Student: The target is an MqsR family toxin from a type II toxin-antitoxin system of Coriobacteriales: MAGTRNRPTYDLDEVRDLVMADHSRMRSRADRFVRAHYGMMAREVVRSVFAAMRREHFVKSVELEKRPGTWADVYVRMVYDDVEWYVKFFIDGDEPTVEIWSLNWDGTVH

The starting binder is a nanobody: QVQLQESGGGLVQAGGSLRLSCAASGNTSSVIAMGWYRQAPGKEREFVAGIDDDDETEYADSVKGRFTISRDNAKNTVYLQMNSLKPEDTAVYYCAVPTRSSRRRAAATIYWGQGTQVTVSS

Computed backbone of the complex, before any changes:
Amino acid sequence: MAGTRNRPTYDLDEVRDLVMADHSRMRSRADRFVRAHYGMMAREVVRSVFAAMRREHFVKSVELEKRPGTWADVYVRMVYDDVEWYVKFFIDGDEPTVEIWSLNWDGTVH
Amino acid sequence: QVQLQESGGGLVQAGGSLRLSCAASGNTSSVIAMGWYRQAPGKEREFVAGIDDDDETEYADSVKGRFTISRDNAKNTVYLQMNSLKPEDTAVYYCAVPTRSSRRRAAATIYWGQGTQVTVSS
Repeated sequence: MAGTRNRPTYDLDEVRDLVMADHSRMRSRADRFVRAHYGMMAREVVRSVFAAMRREHFVKSVELEKRPGTWADVYVRMVYDDVEWYVKFFIDGDEPTVEIWSLNWDGTVH
Repeated sequence: QVQLQESGGGLVQAGGSLRLSCAASGNTSSVIAMGWYRQAPGKEREFVAGIDDDDETEYADSVKGRFTISRDNAKNTVYLQMNSLKPEDTAVYYCAVPTRSSRRRAAATIYWGQGTQVTVSS
């Protein structure tokens, strides 16, 4: 059974700095969502959603069922482009990279 | 501020062609790409075609080979040539541009046009 924490696993300032420096990767599902809706604006949209993230948007940290031992932070309700966003991510590697596991409109199925 | 004016929409029979234009004005110095988006009734707005500062283009799979995006020499106007139109291309077409913020960590602003209706009848 996957674990849940009520405190962030990752430092938000570090996460935003990494995303702004292009030290990030998107899981295929997250990438497909953003490209389908924004096309070549997708990279700027990803940066902008992370720029809108604040501590009050944090919901939980969860252990990923598909990656045991990996904890991902969940942020919701960031407003950008007149919609609310859902984001789930973790930091991976020794030269840290933000792995964007989910990034979609809040209320989007899947 | 950036203002966008779309034109060129209308009614056309299936198999026909239309050319959309989007003119950008105002403070365009931070515009990094221009693109076309469409929204059919009851559907989410979707990407159609885009062109960046290096004239690299991208298309949605549903329009590849039929639609062509281009830009004028002044870089303020983009065009969408739509050929071999199908009823499923019926939608409001929007032009949009993202602009970069001068602040590190700040969100880019997306400017959307008001839209132009394209209706393809069989």

Where do they meet?

Tutor: Mainly along the target's helical stretch from Arg35 to Ser48, including a short loop at Gly39 and Met40, and at its Tyr80 and Asp81. The binder uses framework residues as well as its CDR loops, numbered here sequentially along the chain. Every structure and binding outcome we discuss is predicted, not measured.

Student: The first round is p.Ala106Tyr, where the binder's CDR3 grazes target Ala51. Does it undermine what the starting design does well?

Tutor: Yes, predicted binding weakens. Tyrosine still only grazes Ala51, so the ring seems to find nothing useful. Binder Arg104 gains a salt bridge to target Asp17, leaving the decline unexplained.

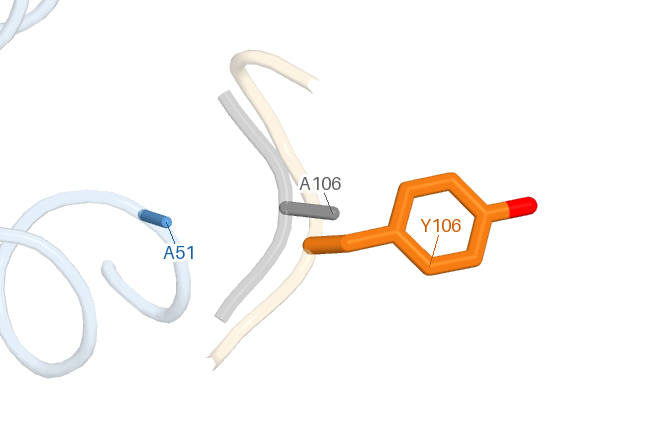
The swap p.Ala106Tyr beside Ala51, with the old side chain gray, the new one orange and target residues blue. Throughout, dashed lines are the polar contacts of just the one model drawn; the text follows the consensus of the predictions, so the two can differ.

Student: Next is p.Gly50Leu/p.Arg105Asn. Gly50 in CDR2 brushes target Met40, and Arg105 in CDR3 forms a salt bridge with target Asp17. Would this bind better or worse?

Tutor: Far worse in the prediction, which yields no reliable pose. Leucine may crowd the interface and asparagine gives up the charge, but their effects cannot be separated.

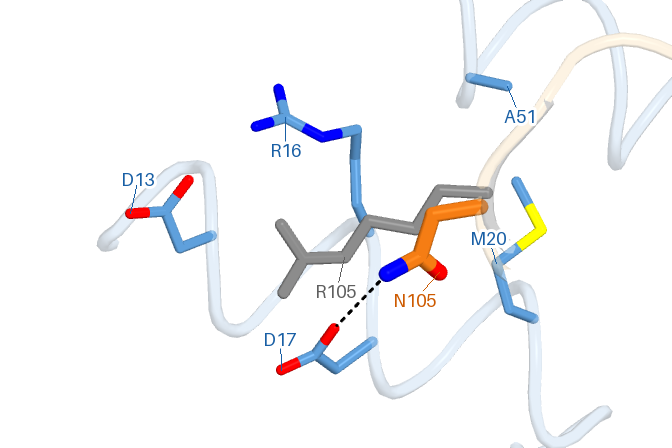
The swap p.Arg105Asn with target Asp13, Arg16, Asp17, Met20 and Ala51.

Student: Ala33 in CDR1 rests against target Met40. Predict the consequence of p.Ala33Ile.

Tutor: Probably much weaker engagement. Isoleucine still meets Met40, but the pose shifts. Binder Ile32 leaves target Glu44, and binder Ala107 and Ala108 lose their hold on target Tyr80. The branched side chain apparently does not fit this arrangement.

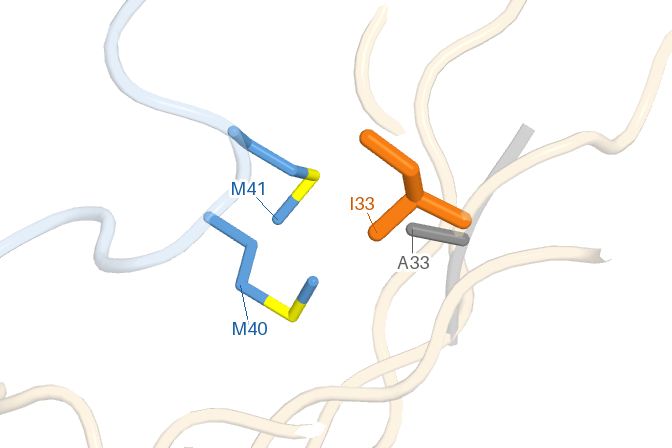
The swap p.Ala33Ile with target Met40 and Met41.

Student: Does p.Gly50His, at the glycine skimming target Met40, improve affinity?

Tutor: No, predicted affinity drops sharply, and no dependable pose emerges. This swap comes alone, which suggests that the spot has too little room for a ring.

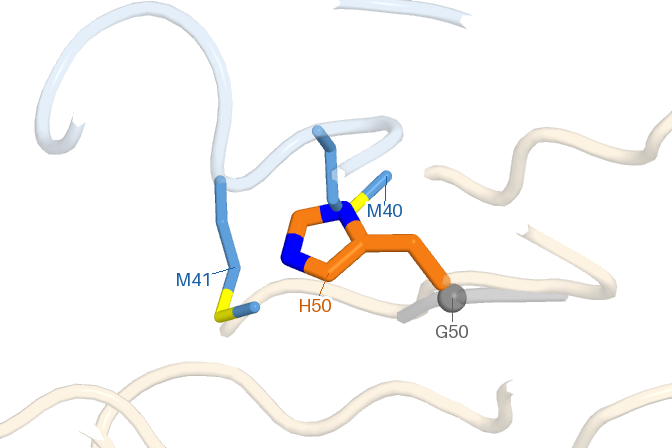
The swap p.Gly50His, laid onto the earlier design's pose, with target Met40 and Met41.

Student: Thr57 in CDR2 has only glancing contact with target Met40. Does p.Thr57Val undermine the current lead, still our starting design?

Tutor: No, it is predicted to keep pace, so the lead stays. Valine is similar in shape and touches Met40 just as lightly, while binder Trp112 adds packing on target Asp81. The threonine hydroxyl seems dispensable.

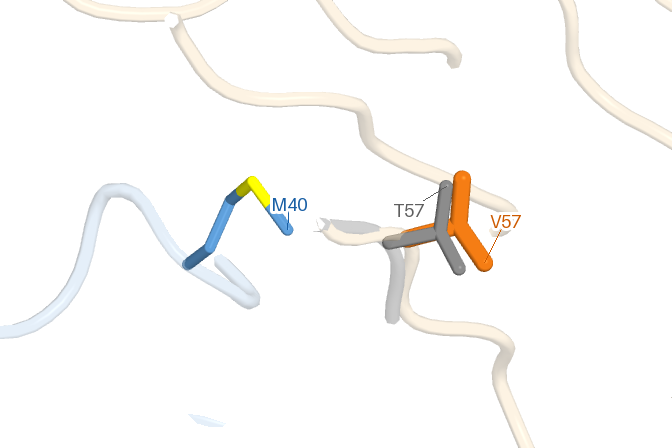
The swap p.Thr57Val beside target Met40.

Student: Suppose I order p.Arg105Pro, replacing the arginine paired with target Asp17. Better or worse?

Tutor: Worse; modelled binding drops. Proline makes no lasting target contact, although binder Trp112 again settles against target Asp81. Losing the bridge with nothing in its place may be the cost, and proline could also constrain the loop.

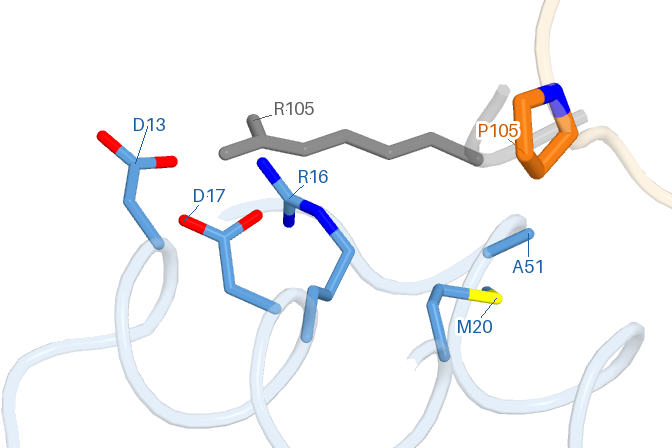
The swap p.Arg105Pro with target Asp13, Arg16, Asp17, Met20 and Ala51.

Student: What should I expect from p.Arg105Glu, at that same partner of Asp17?

Tutor: Probably much weaker engagement. Glutamate finds no stable contact, and binder Ile110 loses its packing on target Tyr38. A negative charge is plausibly repelled by the target's Asp17 and nearby Asp13.

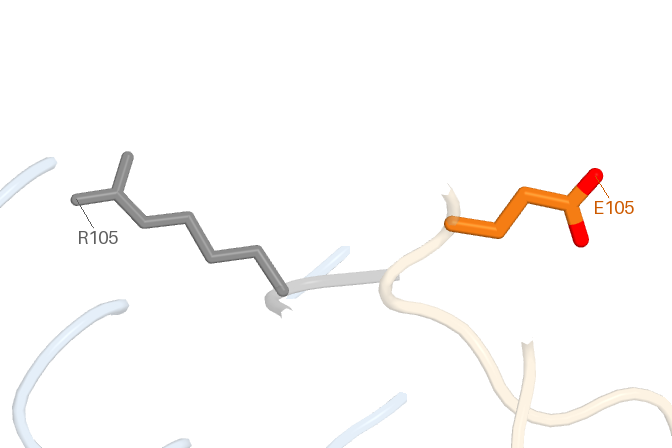
The swap p.Arg105Glu, with the old binder laid onto the new pose and no target residue close enough to draw.

Student: Gly50 and Glu56, both in CDR2, sit at the edge of target Met40. Does p.Gly50Val/p.Glu56Tyr raise affinity?

Tutor: No, computed affinity falls steeply, and the pose is uncertain. Crowding at position 50 would agree with the histidine result, but the tyrosine could contribute too.

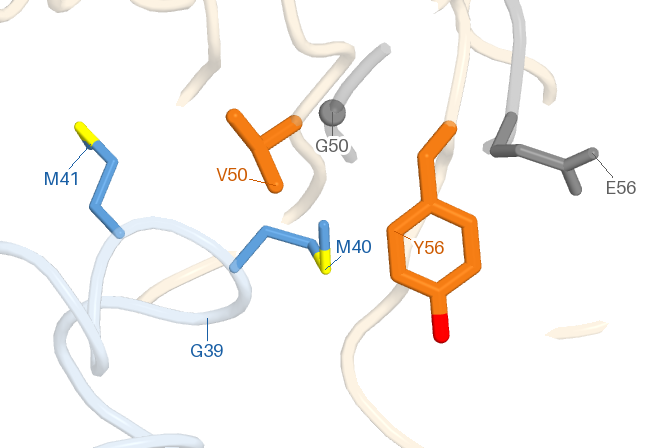
The swaps p.Gly50Val/p.Glu56Tyr with target Gly39, Met40 and Met41.

Student: Back to Thr57 and its light touch on target Met40. Does p.Thr57Trp set the current lead back?

Tutor: Yes, predicted binding is weaker. Even tryptophan only brushes Met40. The contacts offer no clear cause, though the position seems to tolerate valine's size better than a large ring.

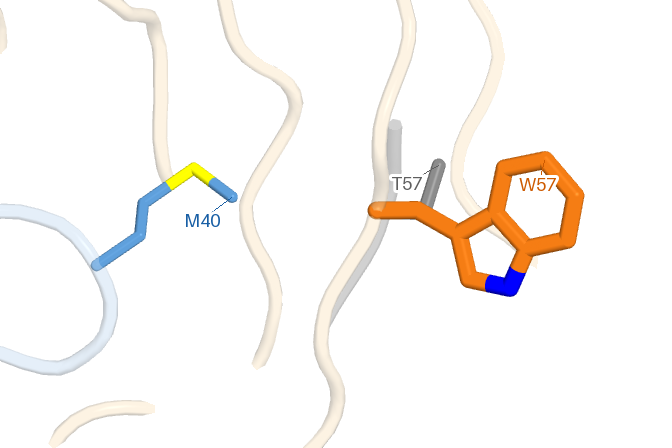
The swap p.Thr57Trp beside target Met40.

Student: Now p.Glu56Leu/p.Arg100Asn. Glu56 skims target Met40, and Arg100 in CDR3 skims target Glu44. Better or worse?

Tutor: Far worse by prediction, with no trustworthy pose. Arginine might help by supplying positive charge near Glu44, but neither swap is tested alone.

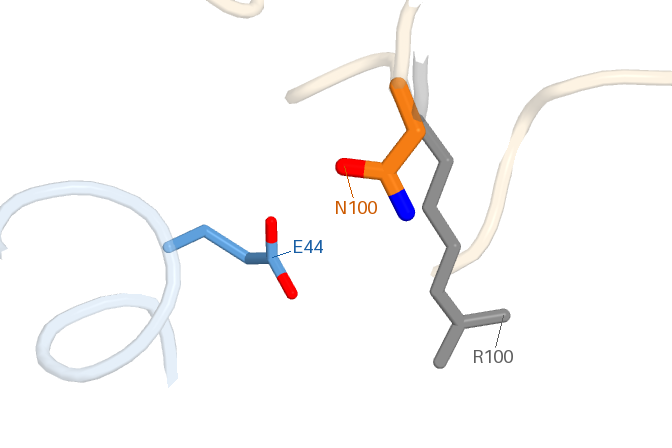
The swap p.Arg100Asn beside target Glu44.

Student: Predict the effect of p.Arg105His, again replacing the bridge to target Asp17.

Tutor: Probably no real change in engagement, and the lead stays. Histidine gives up the bridge but lies against target Met20. That packing may compensate, whereas proline and glutamate offer no substitute.

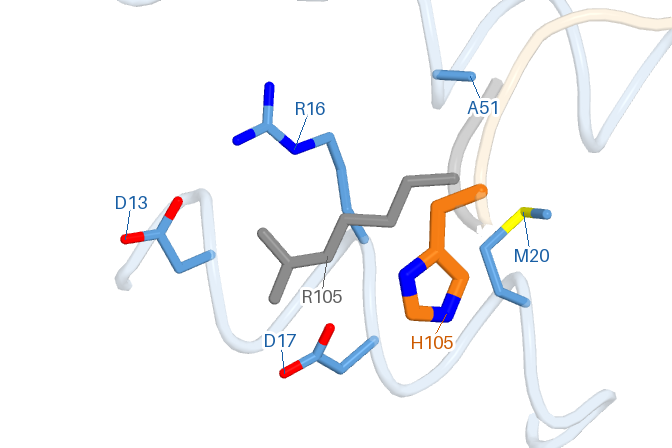
The swap p.Arg105His with target Asp13, Arg16, Asp17, Met20 and Ala51.

Student: Ala108 in CDR3 hydrogen-bonds through its backbone to target Ser48 and Tyr80. Does p.Ala108Thr improve affinity?

Tutor: Yes, predicted affinity improves, and this becomes the current lead. Threonine keeps those backbone bonds while packing against target Glu44 and hydrogen-bonding to it. A small hydroxyl-bearing side chain seems well suited to this polar patch.

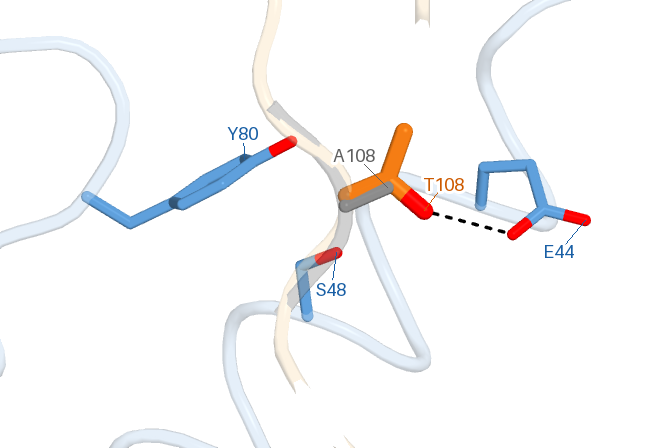
The swap p.Ala108Thr with target Glu44, Ser48 and Tyr80.

Student: Glu56 grazes target Met40, and Pro98 in CDR3 packs against target Met41. Does p.Glu56Arg/p.Pro98Leu undermine the new lead?

Tutor: No, it is predicted to build on it, and both swaps carry forward. Leu98 covers target Met41 and Glu44, while Arg56 still only grazes Met40. Binder Asp52 gains packing on Met40, and Thr108 trades its bond to Glu44 for one to Ser48. Meanwhile binder Ala107 leaves Ser48 and Tyr80, and binder Arg100 nears the like-charged target Arg43. Leucine's wider reach is a plausible reason for the gain, but neither swap can claim it alone.

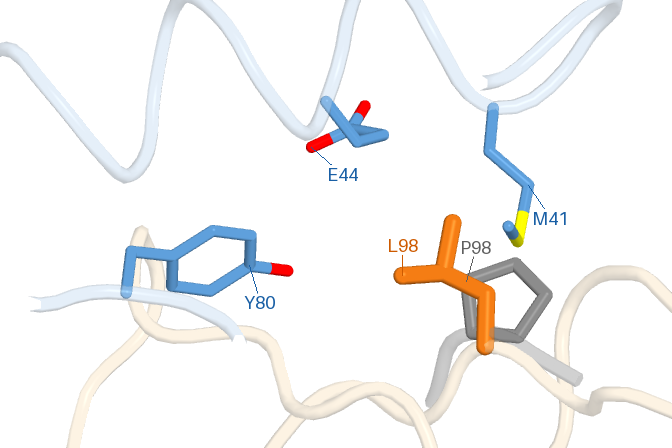
The swap p.Pro98Leu with target Met41, Glu44 and Tyr80.

Student: Val31 in CDR1 has no persistent target contact. Would ordering p.Val31Ile get me a better or worse binder?

Tutor: Neither; modelled binding is about the same, so valine stays. Isoleucine makes no regular contact either, and presumably lies too far away to matter.

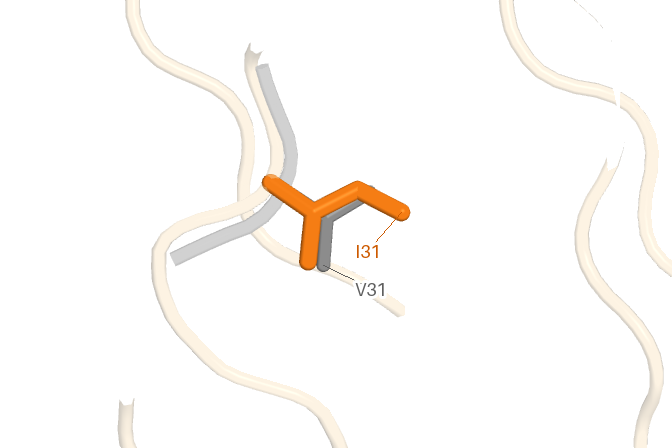
The swap p.Val31Ile, with no target residue near enough to draw.

Student: Arg56 brushes target Met40, while Ile110 in CDR3 nestles among target Tyr38, Met41, Tyr80 and Asp81. What follows from p.Arg56Asn/p.Ile110Phe?

Tutor: Probably much weaker engagement. Phenylalanine keeps those neighbours and adds target Val45, and Asn56 still brushes Met40. Binder Ala33 reaches Met41 and binder Arg100 moves away from target Arg43, but binder Arg45 loses a salt bridge to Asp81. The ring may be too bulky for the pocket, though the asparagine could share the blame.

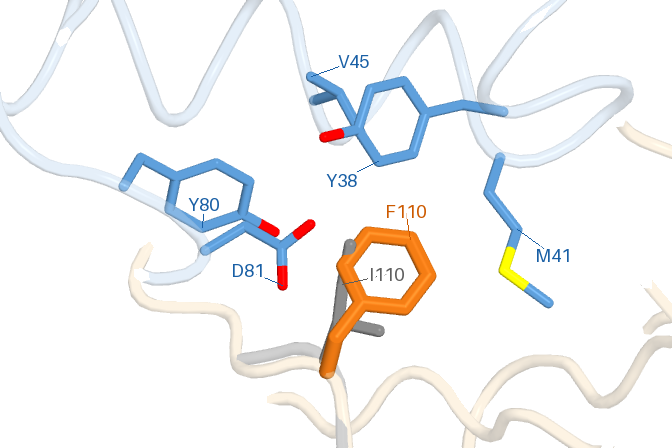
The swap p.Ile110Phe with target Tyr38, Met41, Val45, Tyr80 and Asp81.

Student: Does p.Gly50Tyr, at the glycine just touching target Met40, improve affinity?

Tutor: No, expected affinity drops heavily. Tyrosine does pack on target Met40 and Met41, and binder Thr108 gains a backbone bond to target Ser48. However, binder Phe47 loses its backbone hydrogen bond with target Ala36, and binder Asp52 comes off Met40. The ring probably wedges the surfaces apart, consistent with every larger residue tried here.

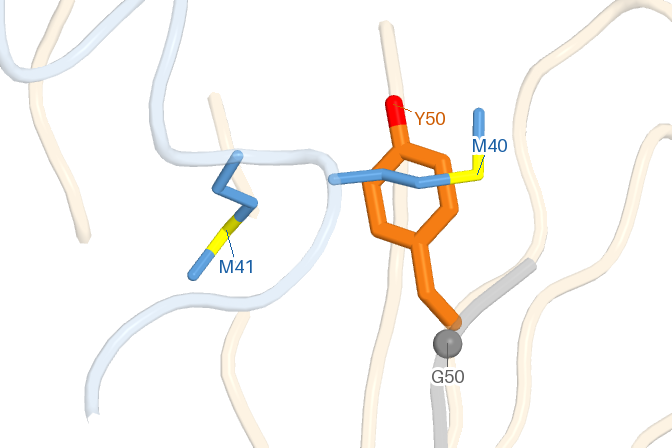
The swap p.Gly50Tyr with target Met40 and Met41.

Student: Thr108 hydrogen-bonds to target Ser48 and Tyr80. Does p.Thr108Ser undermine the current lead?

Tutor: No, it keeps pace in the prediction, and threonine stays. Serine holds both through its backbone and bonds to target Glu44. Binder Ala33 and Ala107 gain packing, while binder Arg100 loses both a salt bridge to Glu44 and its closeness to target Arg43. The shared hydroxyl may matter more than threonine's methyl.

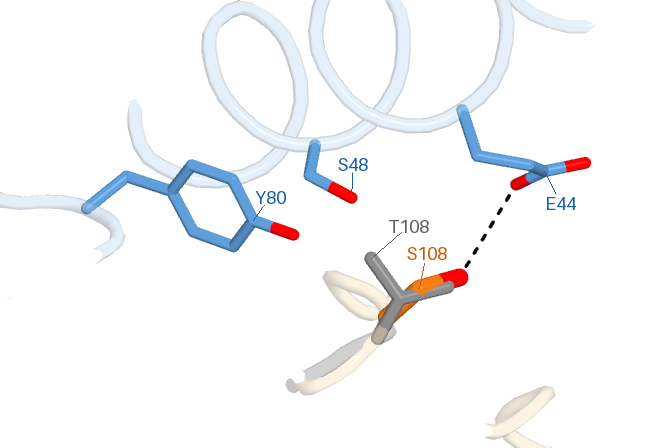
The swap p.Thr108Ser with target Glu44, Ser48 and Tyr80.

Student: In the current lead, Ala33 only brushes target Met40. Would p.Ala33Ile bind better or worse here?

Tutor: Better; predicted binding improves, and the swap is kept. Isoleucine packs against both Met40 and Met41, a good hydrophobic match. The same swap fares far worse in the starting design, so the intervening changes at positions 56, 98 and 108 presumably let it fit, though which one matters is unresolved.

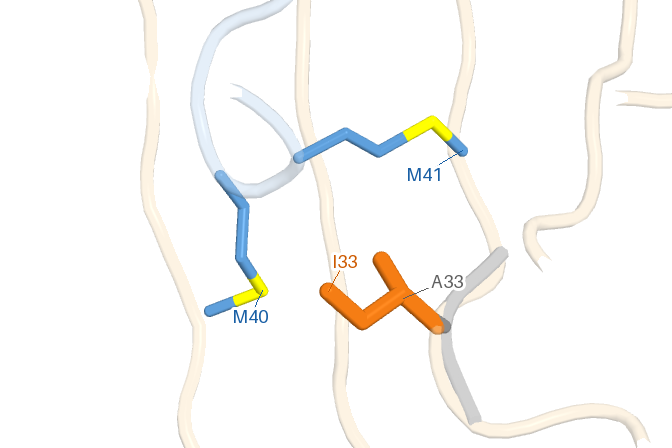
The swap p.Ala33Ile with target Met40 and Met41.

Student: Which design is best overall?

Tutor: The one carrying p.Ala33Ile/p.Glu56Arg/p.Pro98Leu/p.Ala108Thr, predicted to bind far better than the start, with a confidently modelled interface: QVQLQESGGGLVQAGGSLRLSCAASGNTSSVIIMGWYRQAPGKEREFVAGIDDDDRTEYADSVKGRFTISRDNAKNTVYLQMNSLKPEDTAVYYCAVLTRSSRRRAATTIYWGQGTQVTVSS

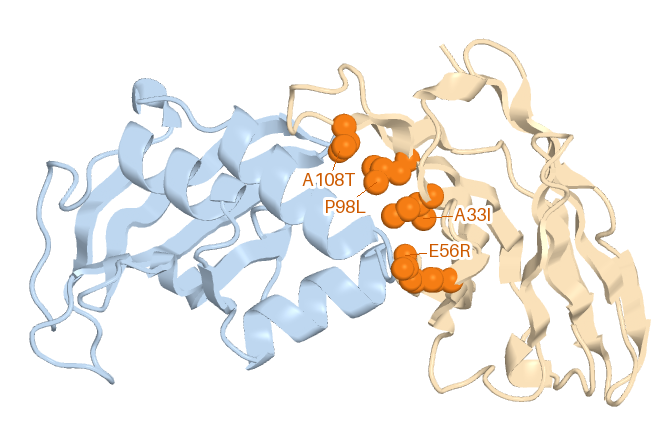
The final complex, with the target pale blue, the binder pale orange and side chains that differ from the start as orange spheres.

Student: So what does this target want from a binder?

Tutor: The predictions favor aliphatic side chains around its Met40, Met41 and Tyr38: binder Leu98, Ile110 and, in the right background, Ile33. At binder position 108, they favor threonine or serine, bonding to target Ser48 and Tyr80.

The best model also keeps framework contacts. Binder Tyr37 and Phe47 hydrogen-bond to the backbone of target Tyr38 and Ala36, the binder's Glu44 meets target His37 and Trp105, and binder Trp112 bonds to target Asp81. Salt bridges join binder Glu58 to target Arg35 and binder Arg100 to target Glu44.

Within the binder, the predictions favor keeping Gly50, and arginine or histidine at 105 over proline or glutamate. They disfavor large rings at 57 and 106, and possibly at 110. Added bulk appears to help only where it fits without displacing the bonds that hold the pose.